Designing a helical minibinder against threonylcarbamoyl-AMP synthase

The chemical problem at this site was to cover nonpolar side chains that lie among charged groups and exposed backbone. The target, threonylcarbamoyl-AMP synthase from a Gammaproteobacteria bacterium, presented aromatic rings and prolines alongside both acids and lysines. A binder had to displace water from the former without leaving the latter short of polar partners. Everything said here about binding comes from computed structures and computed outcomes, not from measurement.

Target sequence: MSKYRIHSIKAVNCLKKIGGVIAYPTEAVFGLGCNPFDEDAINKIMAIKSRSLRKGVIVIASDSSQITPFIKPLFHLGQKRKQEILASWPGANTWILPAKPSIPKWLTGEHDTIAIRITNHPVAKEICRFYKGAIVSTSANHHGYTPAVTAMECHRYLKIKPDYIHPGKVGNNSKPSSIRDGISGKVLR

Starting binder, 92 residues: SFDAFIADVERRLKGLDDDDYARRMKMPPRLNHDRDRARLRMQIAAARSIIRRLRRALRSREPASPRSRRRARRALRLAKRIAARYERAAAR

Folding the sequences together gives this model.
């Protein structure tokens, strides 16, 4: 049983409520998360960050079953690209992939693509497993500030508070995940 | 605008309605049941999100033509049918 089990259950209960926003640890920084289809929660994240999500947001998951509903089949990108993407996961590697038409524009931004990562961070993975779904991930910061790396920084520095702040620790990565374009393979970050 | 909003809703509903998962209500024995349930859960969430947006739009005082209101009401009926279909499949 994870030492964070009760806290992850509380986070999931928050995710199930309309407008629920959590702060939770990821590979390098704390992230803000919500139900990807909850527009009220997305608007709260934009208020916390004091910024628009015009370029869309990252969606993280614990396994491939949680991401396939968001993306067009990977084989459309060719066998080599499909294998490259799958080999990078679980891990701190975000891919920008063709989105299914049903995906709302607050996830894709102005493009027909969505940023996807299958996380290996134990807390983020546990939250997705208990929630039984993918969740939004964006850095836990007000616009222009360094992202929070501890739960205490989330409590202290986010003026508009998430509905729940998970007490777990970020992973050992020094930098946020890589971002690559799934169509071209180009490294974007 | 209300017309751009309705066009986007119609695009998303067509995507949900055309999804092969709706046609696969009887899962083949070799499919991963957890994978199929995750897909149905997401599809239900997407349909419920659209229902909420349509209900808000139809109750709003935002100017909309009678034609645009008819489109929105038709979209709401379709979204409810899609959600119910997926909910039944998920309950099996």
């Amino acid at each position: 049983m994870s030492k964070y089990r009760i806290h992850s259950i509380k986070a999931v209960n928050c995710l199930k409520k309309i407008g629920g926003v959590i702060a939770y640890p990821t590979e390098a920084v704390f992230g803000l998360g919500c139900n990807p289809f909850d527009e009220d929660a997305i608007n709260k994240i934009m208020a916390i960050k004091s910024r628009s999500l015009r370029k869309g947001v990252i969606v993280i998951a614990s396994d491939s079953s949680q991401i396939t509903p968001f993306i067009k089949p990977l084989f459309h990108l060719g066998q080599k690209r499909k294998q490259e993407i799958l080999a990078s996961w679980p891990g701190a590697n975000t891919w920008i992939l063709p989105a299914k038409p049903s995906i709302p524009k607050w996830l894709t931004g102005e493009h027909d693509t969505i940023a996807i990562r299958i996380t290996n961070h134990p807390v983020a993975k546990e939250i997705c497993r208990f929630y039984k779904g993918a969740i939004v991930s964006t850095s836990a910061n007000h616009h222009g500030y360094t992202p929070a790396v501890t739960a205490m920084e989330c409590h202290r520095y986010l003026k508009i508070k998430p509905d729940y702040i998970h007490p777990g620790k970020v992973g050992n990565n020094s930098k946020p995940s890589s971002i690559r374009d799934g169509i071209s393979g180009k490294v974007l970050r | 605008s209300f017309d751009a909003f309705i066009a986007d809703v119609e695009r998303r509903l067509k995507g949900l309605d055309d999804d092969d998962y709706a046609r696969r209500m009887k899962m083949p024995p070799r499919l991963n049941h957890d994978r199929d349930r995750a897909r149905l859960r997401m599809q239900i969430a997407a349909a419920r999100s659209i229902i909420r947006r349509l209900r808000r739009a139809l109750r709003s005082r935002e100017p909309a033509s009678p034609r645009s209101r008819r489109r929105a009401r038709r979209a709401l009926r379709l979204a409810k049918r899609i959600a119910a279909r997926y909910e039944r499949a998920a309950a099996r």

The starting model used the binder's first and third helices. The first lay along the target loop from K100 to P104. The third crossed the target's F37, P69 and F70, and its arginines reached the target's E39 and D40. Each design was compared with the reference, meaning the best design up to that point, which was initially the starting binder.

The first design carried Y21->T and was predicted to weaken binding sharply. The binder's Y21, in the second helix, had made no lasting contact with the target, yet with threonine there the complex could not be modelled reliably. The contacts did not explain this. A small, beta-branched residue may have supported the binder's own fold less well than the aromatic ring.

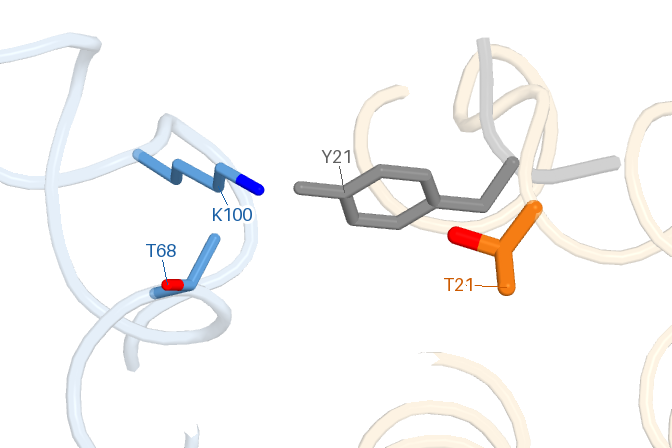
Y21->T near target T68 and K100, with the old side chain in gray, the new one in orange and target residues in blue. These views use one predicted model apiece and draw its polar contacts as dashes; only those that persist from model to model count as bonds in the text.

D8->N together with R52->A had a strongly negative predicted effect. The binder's D8, in the first helix, had only grazed target K105, while R52, in the third, had rested against target I18 and formed a salt bridge with target D40. Alanine could supply neither the reach nor the charge of arginine, and asparagine removed an acid near a lysine. Either change could have left the binder without a well-defined position.

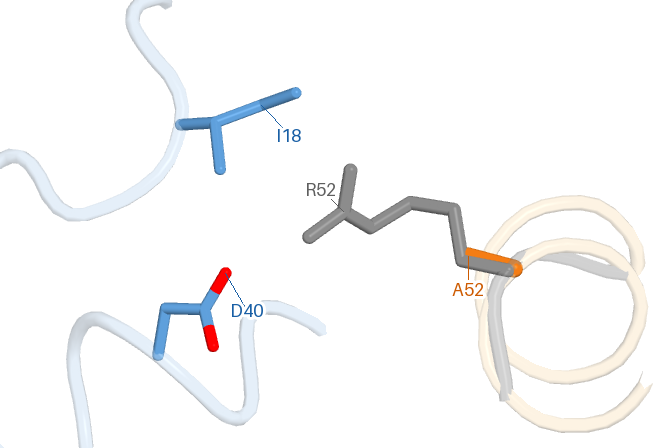
R52->A beside target I18 and D40, with the variant superimposed on the reference pose.

With R12->E and R92->Q, computed binding went down steeply. The binder's R12 had hydrogen-bonded to the backbone of target S102 and lain against S102 and P104, whereas the terminal R92 had no persistent contact. No dependable complex emerged, so the new contacts were unknown, and the result could not be assigned to either mutation alone.

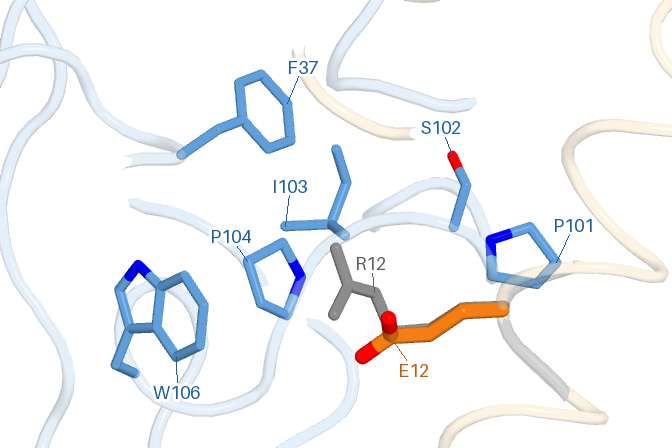
R12->E near target S102 and P104, with the variant superimposed on the reference pose.

The single mutation R11->L was heavily disfavored by the calculation. In the first helix, the binder's R11 had donated a hydrogen bond to the backbone of target P101. Leucine has no side-chain donor, and the binder's placement became uncertain. This suggested that the exposed backbone of the loop needed a polar partner with long reach.

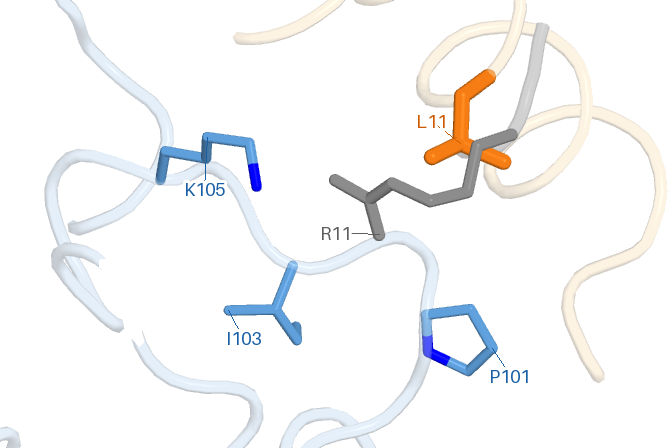
R11->L beside target P101, I103 and K105.

Combining R12->K with R53->G was predicted to impair binding severely. Lysine kept the charge at binder position 12, though with a different hydrogen-bonding geometry. Glycine removed a side chain that had lain against target W106 and E39 and paired with the charge of E39, and it also tends to loosen a helix. That was a plausible reason why no convincing complex formed, but the lysine's share remained unknown.

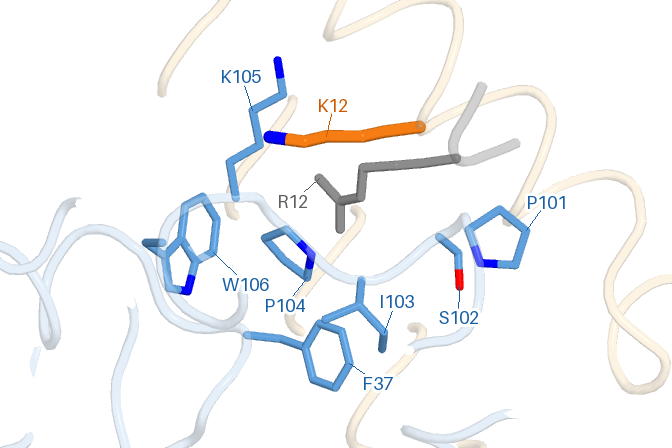
R12->K near target S102, P104 and W106.

For D19->T with R52->H, the predicted effect was again large and negative. The binder's D19, in the first helix, had formed a salt bridge with target K100, which neutral threonine could not reproduce. Histidine, shorter than arginine and mostly uncharged, seemed a poor partner for target D40. The binder found no settled position, and because both designs that changed R52 also changed an aspartate, its importance was never isolated.

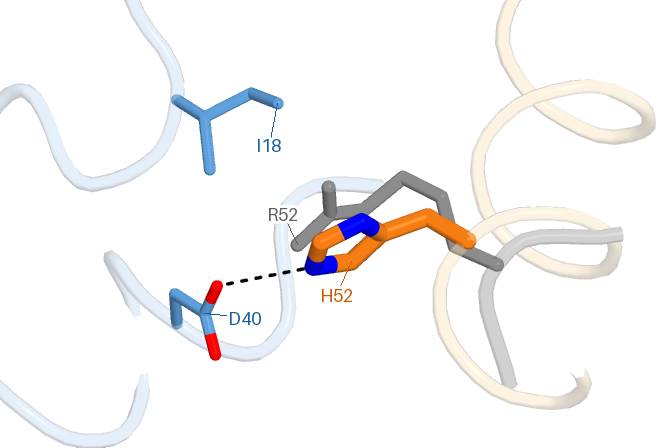
R52->H beside target I18 and D40.

Computed binding fell a long way with L16->I and R41->L. The binder's L16 had sat against target S102, and isoleucine moved the branch point closer to the helix backbone. The binder's R41, in the third helix, had lain along target K132 and hydrogen-bonded to its backbone, a bond that leucine's side chain cannot make. Altered shape, the missing donor or both may have explained the unreliable model.

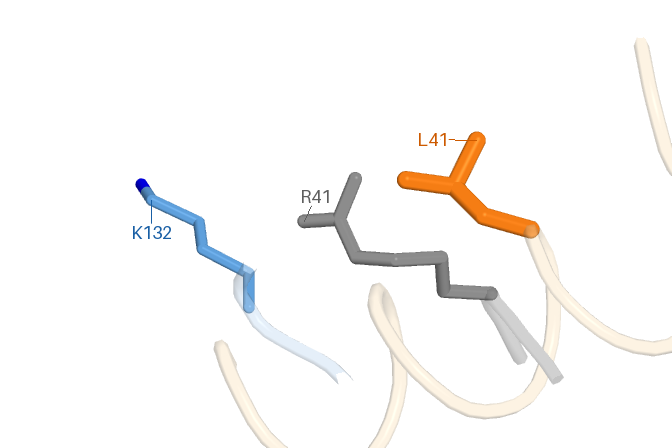
R41->L beside target K132.

The design with R39->Q and M42->F was predicted to strengthen binding. Both positions lay in the binder's third helix. Q39 touched target P69 as the arginine had done. F42 retained the methionine's contacts with target F37, P69 and F70 and also reached target I103. A broad, rigid ring probably filled this nonpolar patch more completely, although the neutral glutamine may also have contributed. This design became the reference, and both mutations were carried forward.

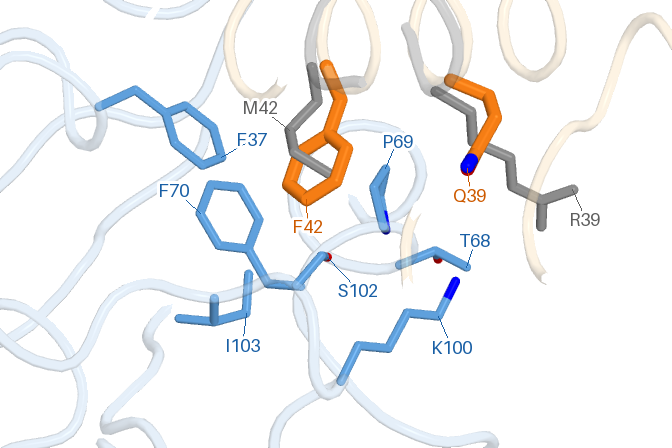
M42->F and R39->Q among target F37, P69, F70 and I103.

On that background, F42->E was predicted to weaken binding drastically. It replaced the ring that met target F37, P69, F70 and I103 with a carboxylate, and no credible complex remained. Burying a charge among these side chains would cost it its water without providing a partner. Taken together, methionine, phenylalanine and glutamate at this binder position pointed to a need for nonpolar bulk.

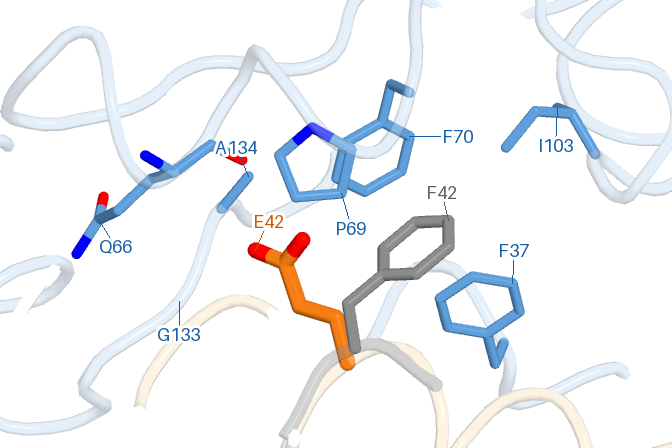
F42->E among target F37, P69, F70 and I103, with the variant superimposed on the reference pose.

The calculation strongly disfavored S49->F with R53->E. The binder's S49 had fitted against target F37 and hydrogen-bonded to its backbone, so phenylalanine removed a hydroxyl and may have crowded a close approach. Glutamate at binder position 53 put a negative charge where arginine had paired with target E39 and touched W106. The binder could not be placed with confidence, and crowding and repulsion could not be told apart as causes.

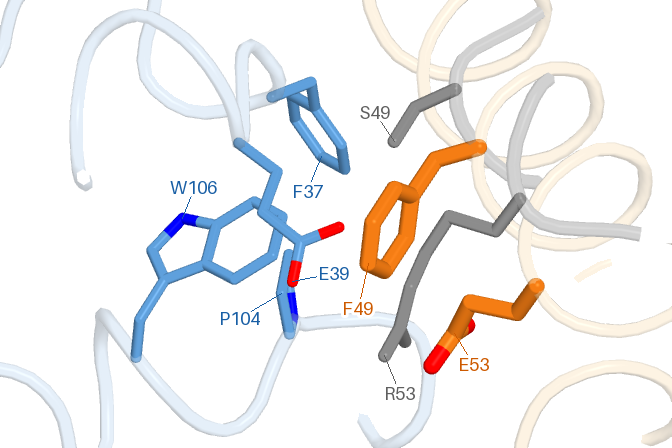
S49->F and R53->E near target F37, E39 and W106.

L16->E alone was predicted to impair binding greatly. The binder's leucine had covered target S102, and the glutamate variant gave no trustworthy complex. A charged group probably suited this partly covered position poorly. Since the earlier design containing isoleucine had also fared badly, though with a second mutation, shape may have mattered here as well as nonpolar character.

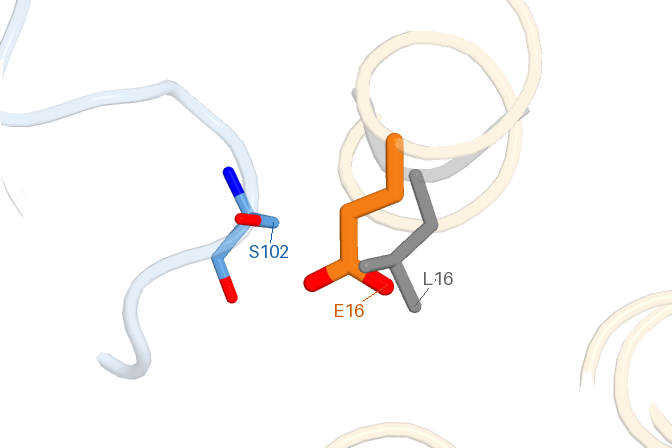
L16->E beside target S102, with the variant superimposed on the reference pose.

When R12->E was made alone on the reference containing Q39 and F42, computed binding went up. The binder's E12 gave up the hydrogen bond to the backbone of target S102 but still lay against S102 and P104. Elsewhere, the binder's D8 gained a salt bridge with target K105, while its R53 lost both its packing and its salt bridge with target E39. Removing a positive charge near K105 may have let the first helix settle more favorably. The earlier design with this mutation had also carried R92->Q and lacked Q39 and F42, so the opposite results probably reflected context. This design became the reference, with E12 retained.

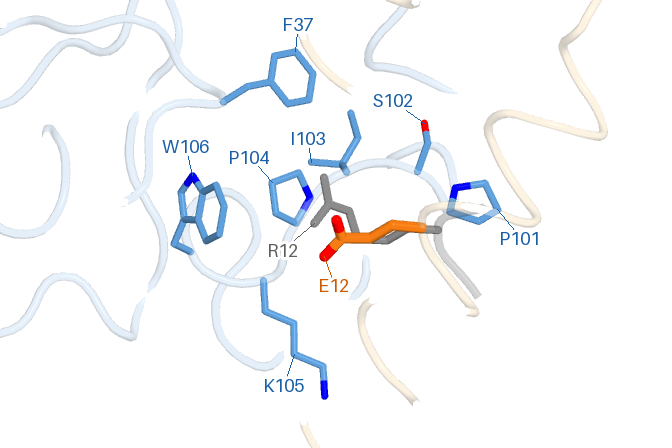
R12->E near target S102, P104 and K105.

D34->E left computed binding essentially unchanged. The position lay in a binder loop, and neither acid made a sustained contact with the target. Lengthening the side chain while keeping its charge apparently mattered little there, and the reference kept D34.

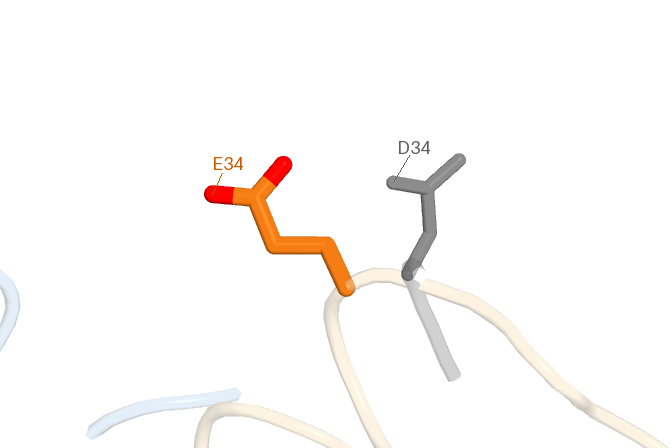
D34->E, with no target residue close enough to be drawn.

The predicted effect of A45->P was negative, though milder than the steep losses seen earlier. Proline still touched target F37, as the binder's alanine had, so the contacts alone did not account for the decline. Proline lacks the backbone hydrogen that a helix needs and may have distorted the third helix between F42 and S49. Alanine was kept.

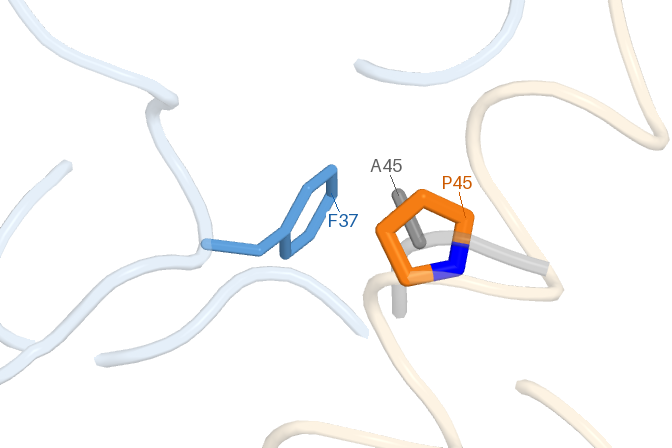
A45->P beside target F37.

G15->S with E62->A was predicted to weaken binding by a wide margin. The binder's G15, in the first helix, had just brushed target P101 and S102, while E62, in a binder loop, had no regular contact. The variant had no well-defined bound position. Even a serine might have obstructed the close approach to the target loop, but an effect of E62->A could not be excluded.

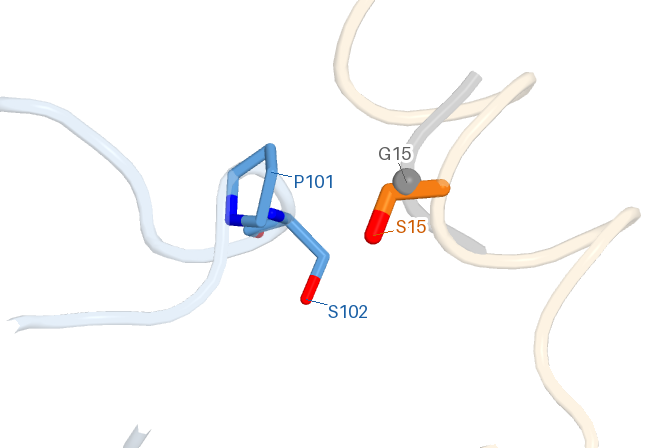
G15->S beside target P101 and S102, with the variant superimposed on the reference pose.

The best design overall carried R12->E, R39->Q and M42->F. It was predicted to bind better than the starting binder, and its interface was modelled with confidence.

Final sequence: SFDAFIADVERELKGLDDDDYARRMKMPPRLNHDRDRAQLRFQIAAARSIIRRLRRALRSREPASPRSRRRARRALRLAKRIAARYERAAAR

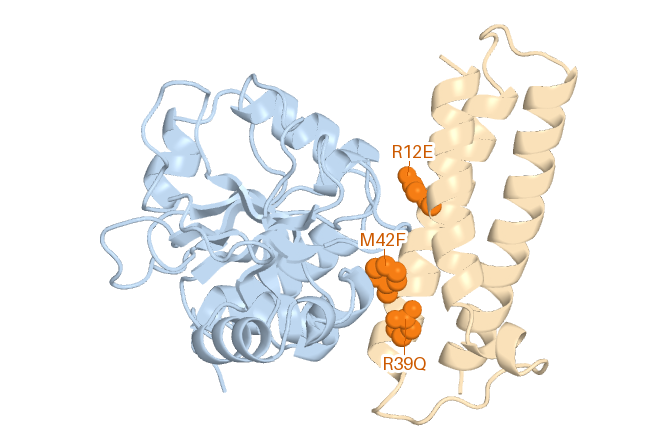
The whole final complex, with the target in pale blue, the binder in pale orange and the side chains that differ from the start as orange spheres.

The predictions favored a nonpolar center on the binder's third helix, with phenylalanine at position 42 meeting target F37, P69, F70 and I103. Small binder residues accompanied it against target F37: A45, A46 and S49, which also hydrogen-bonded to the backbone. Around this center, the binder's R41, R52 and R53 lay against target K132, I18 and W106, respectively, and its R56 paired with target D40. Those arginines and S49 were either changed only in pairs or left untested, so their individual value was less certain.

Along the target loop, the predictions favored a long hydrogen-bond donor at binder position 11 for the backbone of P101 and I103, leucine at 16 against S102, and glutamate at 12 when Q39 and F42 were present. The binder's D8 and D19 supplied acids for target K105 and K100. The clearest things to avoid were an acid at binder position 42 or 16, leucine in place of R11, proline at 45, and threonine in place of Y21, despite its lack of a lasting target contact. More tentatively, the predictions favored keeping glycine at binder position 15, where the first helix passed close to the target loop.